Designing a nanobody against a CHY-type domain-containing protein

Target, a CHY-type domain-containing protein from Chloroflexota: MRATCQYRKRLSRCHRAAIAACVFCGRTFCPEHGLHYDDESDVCLREVCQAKRQDLVAHLAWRQAAIERSNRGFCGIPECDGERWGQCSKCHALFCERHLHDSEEKVRQGFAVFTRPASMCDHCLARNKLWSRR

Starting nanobody, numbered sequentially along the chain: QVQLQESGGGLVQPGGSLRLSCAASGSIDDIINMGWYRQVPGKERELVATINDDGETYFADSARGRFTISRGNAKNTVYLQMNNLKPEDTAVYYCWSMDPYDIPLPTWGQGTQVTVSS

Folding the sequences together gives this model.
Amino acid sequence: MRATCQYRKRLSRCHRAAIAACVFCGRTFCPEHGLHYDDESDVCLREVCQAKRQDLVAHLAWRQAAIERSNRGFCGIPECDGERWGQCSKCHALFCERHLHDSEEKVRQGFAVFTRPASMCDHCLARNKLWSRR
Amino acid sequence: QVQLQESGGGLVQPGGSLRLSCAASGSIDDIINMGWYRQVPGKERELVATINDDGETYFADSARGRFTISRGNAKNTVYLQMNNLKPEDTAVYYCWSMDPYDIPLPTWGQGTQVTVSS
């Protein structure tokens, strides 16, 4: 007994056997309605989920470059000559004060969950619009 | 920077029940999806159940009606209640989670063995 593909187009559904669940939305899909990537992530063909996949790939490349710049003494933002001020809690590169903004994060240690002050760079803040879509 | 720890596996007789737990630690604020896959040796991992950030749940057909998935209030813990267990449910059960910032792949736990046998 196997899961069925939950891909929908308008009011119709796919009835094929599902092989995976989308990492972003959780819906199950058959081989025709999603992709398995080399990094072992499974993503359905919904436009928002494919956009999230593309953003994630771009973010990883950006993060690598931003960390390399900040390790060399620069703000992680390309072509910024600003003095490094603090660390983005999401990408972990260092940025000048102009490119780093106050935020909050939840952290779990053992049984405790608590909220602490954090900082986010412009790049990581900009990603929130896409990642809030369903 | 998320780590997953499964618990609750074990040996149970057919018809019995188990409750699996998966706890995420570290930077948990951005976890958007969690769920369970299972794997029988020599076979690929197969879907069991998922729960997303809105609380929507999805199940493999073999789990529907017998299993339920739920999430703790802080979105950092997921539970899999397994009822009316059958020998075919014997597998290593893996928790997974997805977060868009630090770990581009699903994060997998180390797995917990469930054995259903007389």
């Amino acid at each position: 007994m196997r899961a069925t593909c939950q891909y929908r187009k308008r009011l119709s559904r796919c009835h094929r056997a599902a092989i995976a669940a989308c990492v972003f939305c959780g819906r199950t899909f058959c081989p025709e309605h999603g992709l398995h990537y080399d990094d072992e992530s499974d993503v359905c063909l919904r436009e928002v989920c494919q956009a999230k996949r593309q953003d994630l790939v771009a973010h990883l490349a950006w993060r690598q470059a931003a960390i390399e710049r900040s390790n060399r003494g620069f703000c992680g933002i390309p072509e910024c000559d600003g003095e490094r001020w603090g660390q983005c809690s999401k990408c972990h590169a260092l940025f000048c004060e102009r490119h780093l903004h106050d935020s909050e994060e939840k952290v779990r240690q053992g049984f405790a969950v608590f909220t602490r002050p954090a900082s986010m760079c412009d790049h990581c803040l900009a990603r929130n619009k896409l990642w809030s879509r369903r | 920077q998320v780590q997953l720890q499964e618990s609750g596996g074990g040996l149970v007789q057919p018809g019995g029940s188990l409750r699996l737990s998966c706890a995420a630690s570290g930077s948990i604020d951005d976890i958007i999806n969690m769920g369970w896959y299972r794997q029988v040796p020599g076979k690929e991992r197969e879907l069991v159940a998922t729960i997303n950030d809105d609380g929507e749940t999805y199940f493999a057909d073999s789990a529907r009606g017998r299993f339920t998935i739920s999430r703790g209030n802080a979105k950092n813990t997921v539970y899999l209640q397994m009822n009316n267990l059958k020998p075919e449910d014997t597998a290593v059960y893996y928790c997974w989670s997805m977060d868009p910032y630090d770990i581009p792949l699903p994060t997998w736990g180390q797995g917990t063995q469930v054995t259903v046998s007389s």

All structures and effects on binding are computed predictions, with no experimental test behind them.

1. Problem: The binder's Asn33 (CDR1) hydrogen-bonds to the target backbone at Cys22 and Val23, as its Asn52 (CDR2) does at Cys25. What do N33W and N52D do?
Solution: The variant ranks lower than its parent, the best design so far. No reliable pose emerges, but a bulky ring and a negative charge may be poor partners for this stretch of backbone.

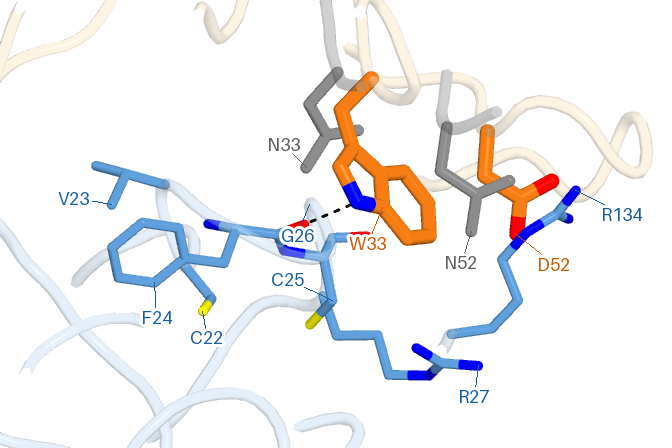
N33W and N52D near target Cys22 to Arg27, with old side chains gray, new ones orange and target residues blue. Throughout, dashed lines are the polar contacts of just the one model drawn; some don't hold up in repeat predictions, and the text doesn't count them.

2. Problem: Binder Ser27 grazes target Glu105 and Lys106, while Asn33 also rests on target Val23. How do S27H and N33M fare?
Solution: They rank lower. His27 only brushes target His92, and Met33 trades hydrogen bonds for packing on target Val23, Cys25 and Gly26. Binder Asn52 loses its bond too, perhaps disturbed by the long methionine.

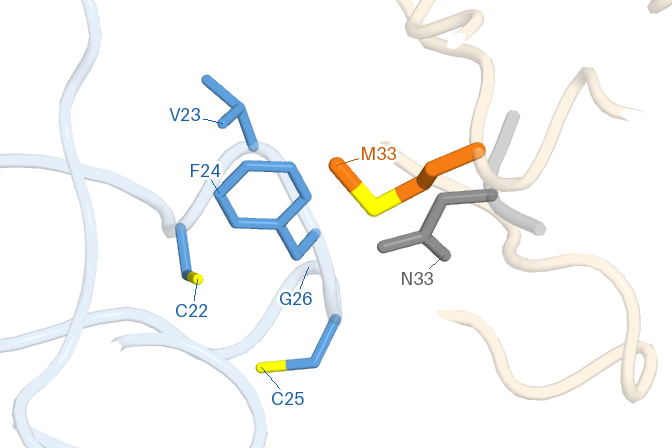
N33M beside target Cys22 to Gly26.

3. Problem: Binder Pro106 (CDR3) lies against target Val23 and Ser41. What if P106L accompanies N33T, which replaces the backbone-bonding asparagine?
Solution: This design ranks higher and becomes the parent. Thr33 hydrogen-bonds to the backbone of target Val23 and Phe24, Leu106 keeps proline's partners, and Asp61 gains a bond to the target's Ala3 backbone. A short, branched residue may suit position 33, though either change could be responsible.

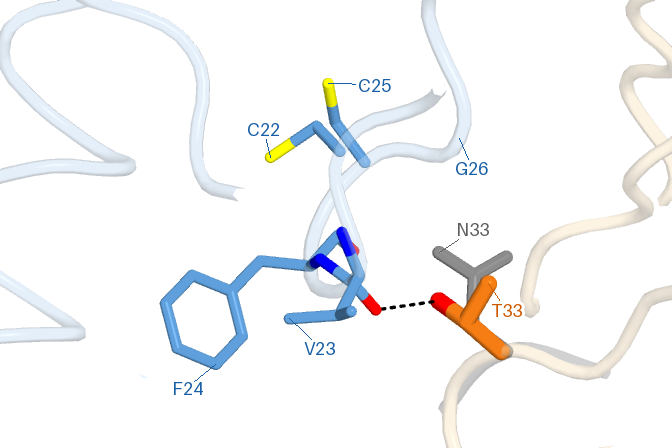
N33T with target Val23, Phe24 and their neighbors.

4. Problem: Binder Asp54 forms a salt bridge with target Arg134, and Tyr58 covers target Gln6, Gly26 and Arg27. Binder Tyr101 contacts target Lys90, Cys124, Arg127 and Asn128. What follows from D54G, Y58V and Y101D?
Solution: The result ranks far lower, and its pose is uncertain. Removing two aromatic rings and a salt bridge together probably strips away too much interface.

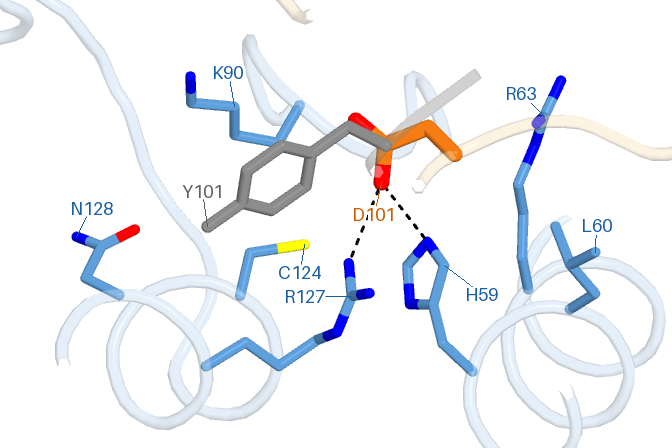
Y101D among target Arg63, Lys90, Cys124, Arg127 and Asn128.

5. Problem: Binder Pro100 leans on target Trp131 and bonds through its backbone to target Arg127. Binder Tyr58 and Leu106 sit against target Arg27 and Val23, respectively. Where do Y58R, P100G and L106F rank?
Solution: Far lower, with no dependable pose. Arg58 might repel target Arg27 and glycine might loosen CDR3, but the effects cannot be separated.

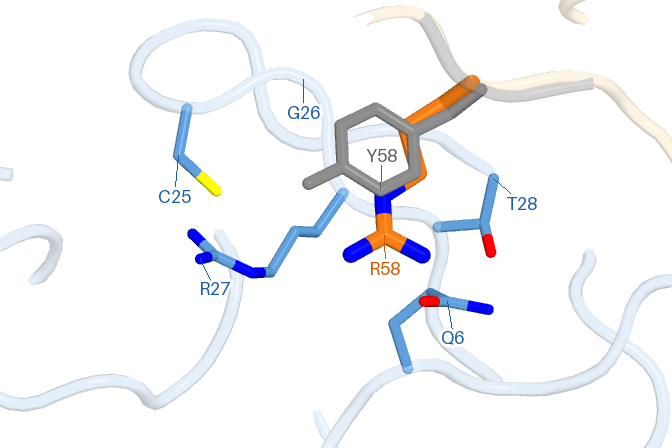
Y58R, laid onto the earlier pose, near target Gln6, Gly26 and Arg27.

6. Problem: Binder Thr33 bonds to the backbone of target Val23 and Phe24, and Asp54 pairs with target Arg134. What happens with T33V and D54E?
Solution: The pair ranks higher and is carried forward. Val33 nestles against target Val23, Cys25 and Gly26, and Glu54 pairs with target Arg27. Binder Ser27 and Glu56 gain bonds to target Lys90 and Gln6. Valine resembles threonine without the hydroxyl, so shape may matter more than hydrogen bonding at 33.

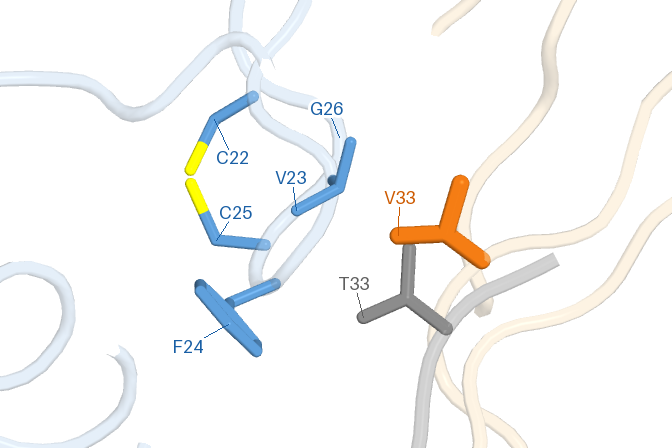
T33V against target Val23, Cys25 and Gly26.

7. Problem: Binder Gly26 shares a backbone hydrogen bond with target Arg108, Glu56 bonds to target Gln6, and Asp102 forms a salt bridge with target Arg63. What comes of G26V, E56H and D102W?
Solution: Together they rank far lower. Val26 and Trp102 merely skim target Arg108 and Lys90, and His56 finds no lasting partner. The lost polar interactions are the likely cost.

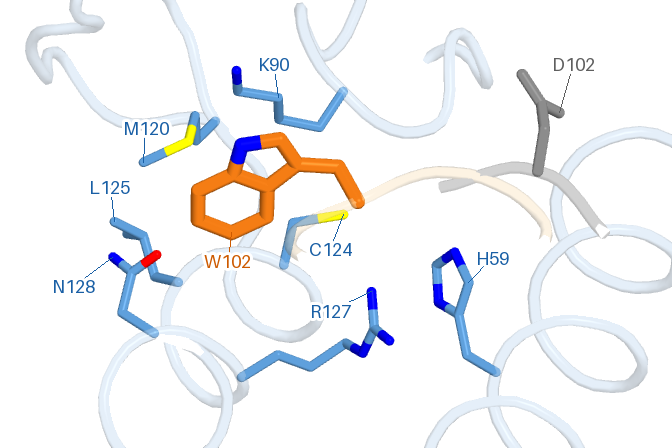
D102W near target Lys90 and Arg127, with the old binder laid onto the new pose.

8. Problem: Binder Ile103 touches target Leu60, and Gly26 holds the backbone of target Arg108. How do G26Y and I103V compare with the parent?
Solution: They rank far lower. Val103 still reaches target Leu60, but Tyr26 makes no stable contact, and binder Ile28 loses its backbone bond to target Lys106. Pairing with this target strand may depend on glycine's small size and flexibility.

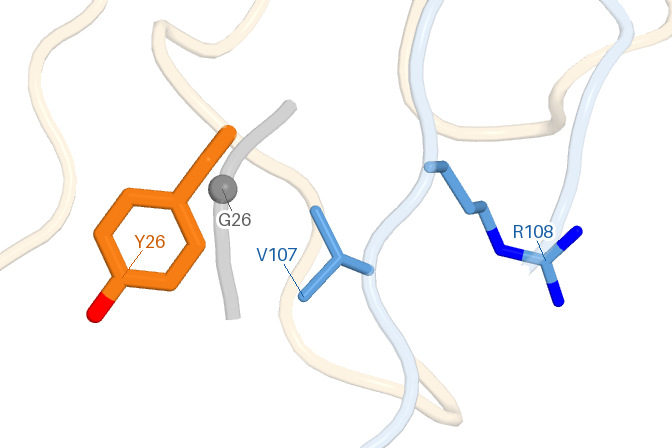
G26Y beside target Val107 and Arg108.

9. Problem: In this parent, Tyr58 bonds to the target's Ile19 backbone and covers target Ile19 to Ala21 and Thr28. Binder Tyr101 rests on target Lys90, its backbone bonded to target Arg63. What do Y58I and Y101I bring?
Solution: A far lower rank. The pose moves, Ile58 packs nearby without the hydrogen bond, and Ile101 hardly reaches target Lys90. Hydrophobicity alone seems unable to replace both tyrosines.

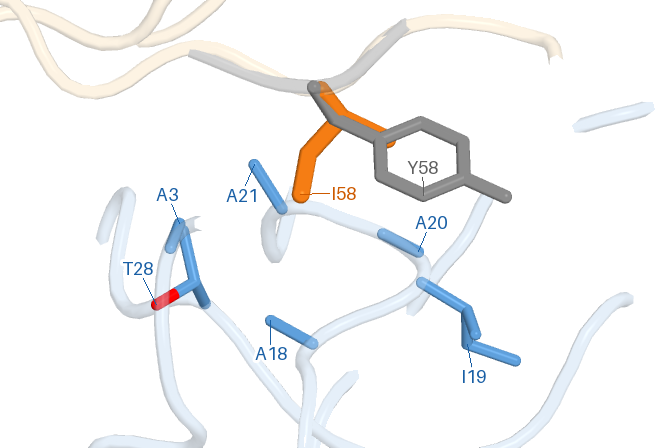
Y58I near target Ile19, Ala20 and Thr28, with the old binder laid onto the new pose.

10. Problem: Binder Asp29 grazes target Lys106, Ile32 meets target Cys25, and Tyr101 contacts target Arg63 and Lys90. What is the effect of D29N, I32Y and Y101L?
Solution: This variant ranks far lower. Asn29 and Tyr32 bond to the target backbone at Lys106 and Trp131, and Leu101 stays on target Lys90. However, the binder shifts and its Gly26 and Ile28 lose their backbone pairing, which plausibly outweighs the gains.

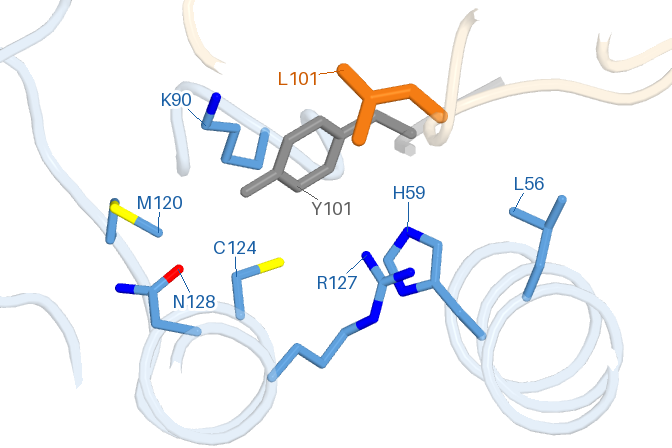
Y101L with target His59, Lys90 and Arg127.

11. Problem: Binder Glu54 pairs with target Arg27, while Tyr101 lies on target Lys90. How does the design respond to E54Q and Y101D?
Solution: It ranks about level, so the parent stays. Gln54 gives up the salt bridge and only brushes target Arg134, while Asp101 forms salt bridges with target Lys90 and Arg127. Gain and loss may cancel, and Y101D alone seems unlikely to explain round 4.

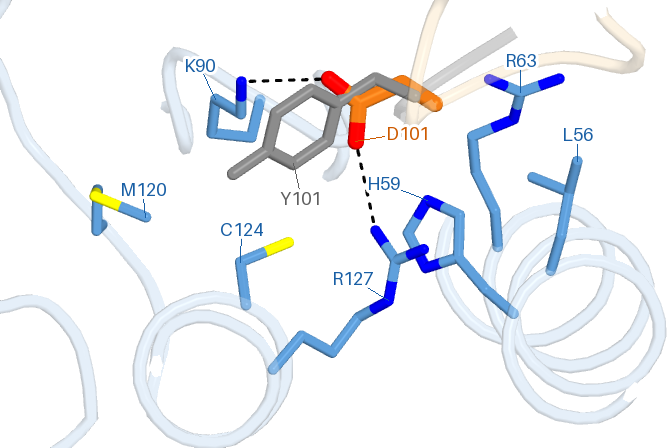
Y101D among target Arg63, Lys90 and Arg127.

12. Problem: Binder Ile103 rests on target Leu60, and Leu106 now lacks a steady partner. What about I103L with L106P?
Solution: The combination ranks lower. Leu103 keeps target Leu60, and Pro106 skims target Val23. The pose shifts, exchanging several contacts elsewhere, but these do not clearly explain the drop.

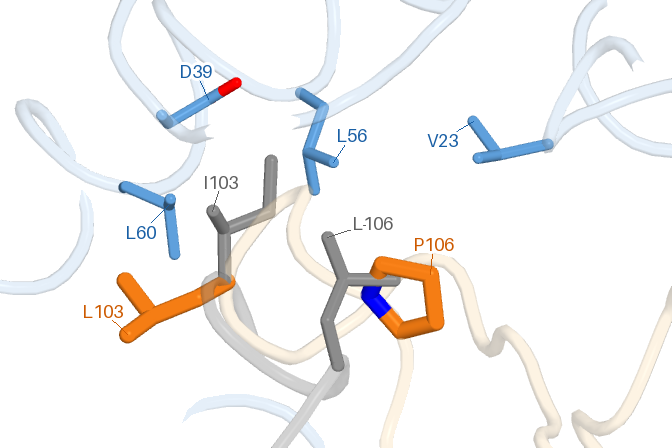
I103L and L106P with target Val23, Asp39, Leu56 and Leu60.

13. Problem: Binder Ser27 bonds to target Lys90, Asn52 bonds to the target's Cys25 backbone, and Trp96 covers target Val23. How do S27E, N52Y and W96M turn out?
Solution: They rank far lower. Glu27 and Met96 hold no contacts, while Tyr52 reaches target Phe24 and Arg134. The binder moves and CDR1 loses its backbone pairing, a likely contributor.

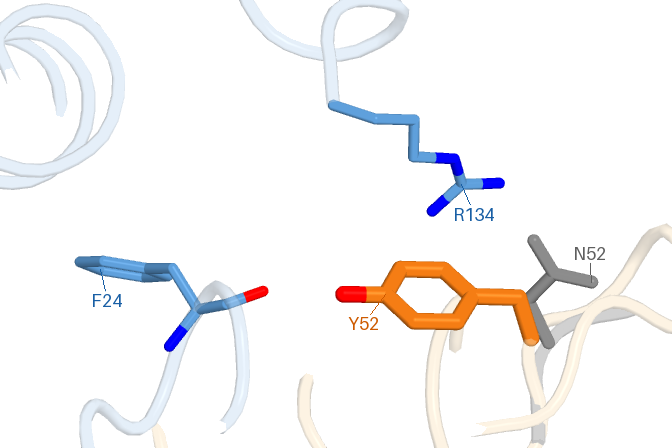
N52Y near target Phe24 and Arg134, with the old binder laid onto the new pose.

14. Problem: Binder Asp30 and Leu105 have no stable contacts, and Glu54 pairs with target Arg27. What results from D30G, E54D and L105F?
Solution: The design ranks higher and takes over as parent. In a shifted pose, Phe105 settles on target Leu56, His59 and Leu60, Asp54 returns to target Arg134, and Gly30 remains free. Binder Ile32 regains target Phe24 and Trp131. The ring's packing on a helix is a plausible benefit, though no variant isolates it.

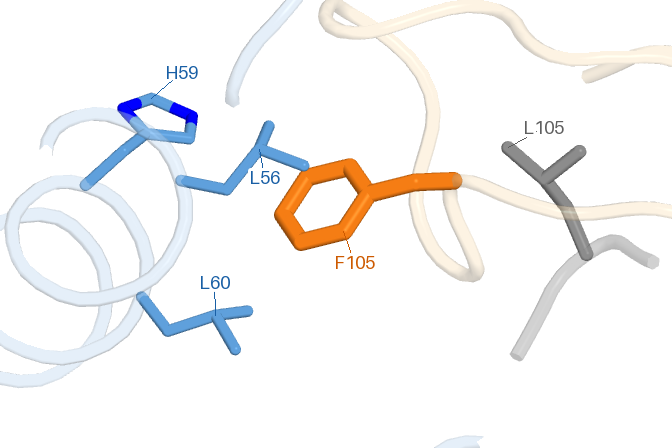
L105F at target Leu56, His59 and Leu60, with the old binder laid onto the new pose.

15. Problem: Binder Tyr58 again covers target Gln6, Gly26 and Arg27, and Pro100 contacts target Arg127 and Trp131. Where do Y58D and P100V lead?
Solution: To a far lower rank, without a trustworthy pose. Losing the aromatic surface, proline's rigidity or both may be the cause.

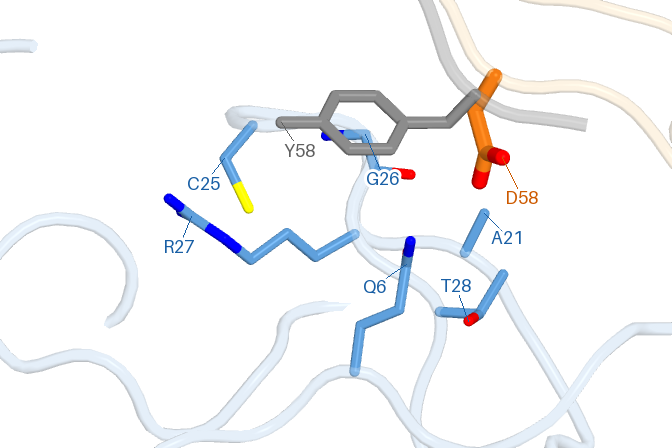
Y58D near target Gln6, Gly26 and Arg27.

The best design comes from round 14. It carries D30G, N33V, L105F and P106L relative to the start, ranks far higher, and has a confidently predicted interface.

Final sequence: QVQLQESGGGLVQPGGSLRLSCAASGSIDGIIVMGWYRQVPGKERELVATINDDGETYFADSARGRFTISRGNAKNTVYLQMNNLKPEDTAVYYCWSMDPYDIPFLTWGQGTQVTVSS

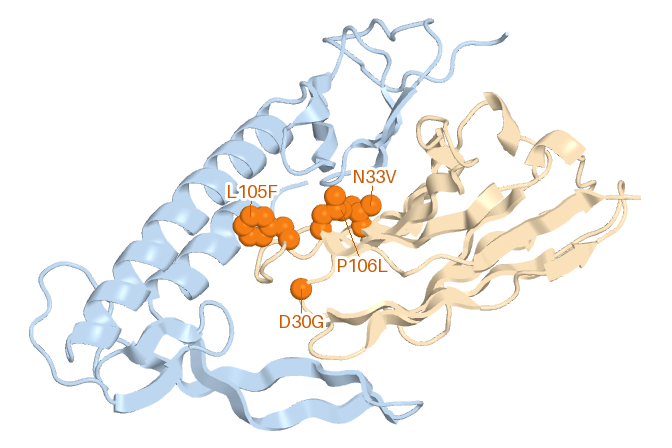
The final complex, with the target pale blue, the binder pale orange and side chains that differ from the start as orange spheres.

The predictions favor a binder that surrounds target Val23 to Gly26 with a compact, branched residue at 33, hydrophobic Ile32, Trp96 and Met98, and a backbone-bonding Asn52. They also favor keeping binder Gly26 and Ile28 paired with the target strand at Arg108 and Lys106. In CDR3, the preferred arrangement puts Ile103 and an aromatic residue at 105 on the target helix around Leu60, and Pro100 on target Trp131. Binder position 101 faces basic residues and appears to accept tyrosine or aspartate.

The predictions disfavor long or bulky residues at binder position 33, aliphatic ones at 101, and replacing binder Gly26, Asn52, Tyr58 or Pro100. Because every round combines changes, each of these preferences is an inference.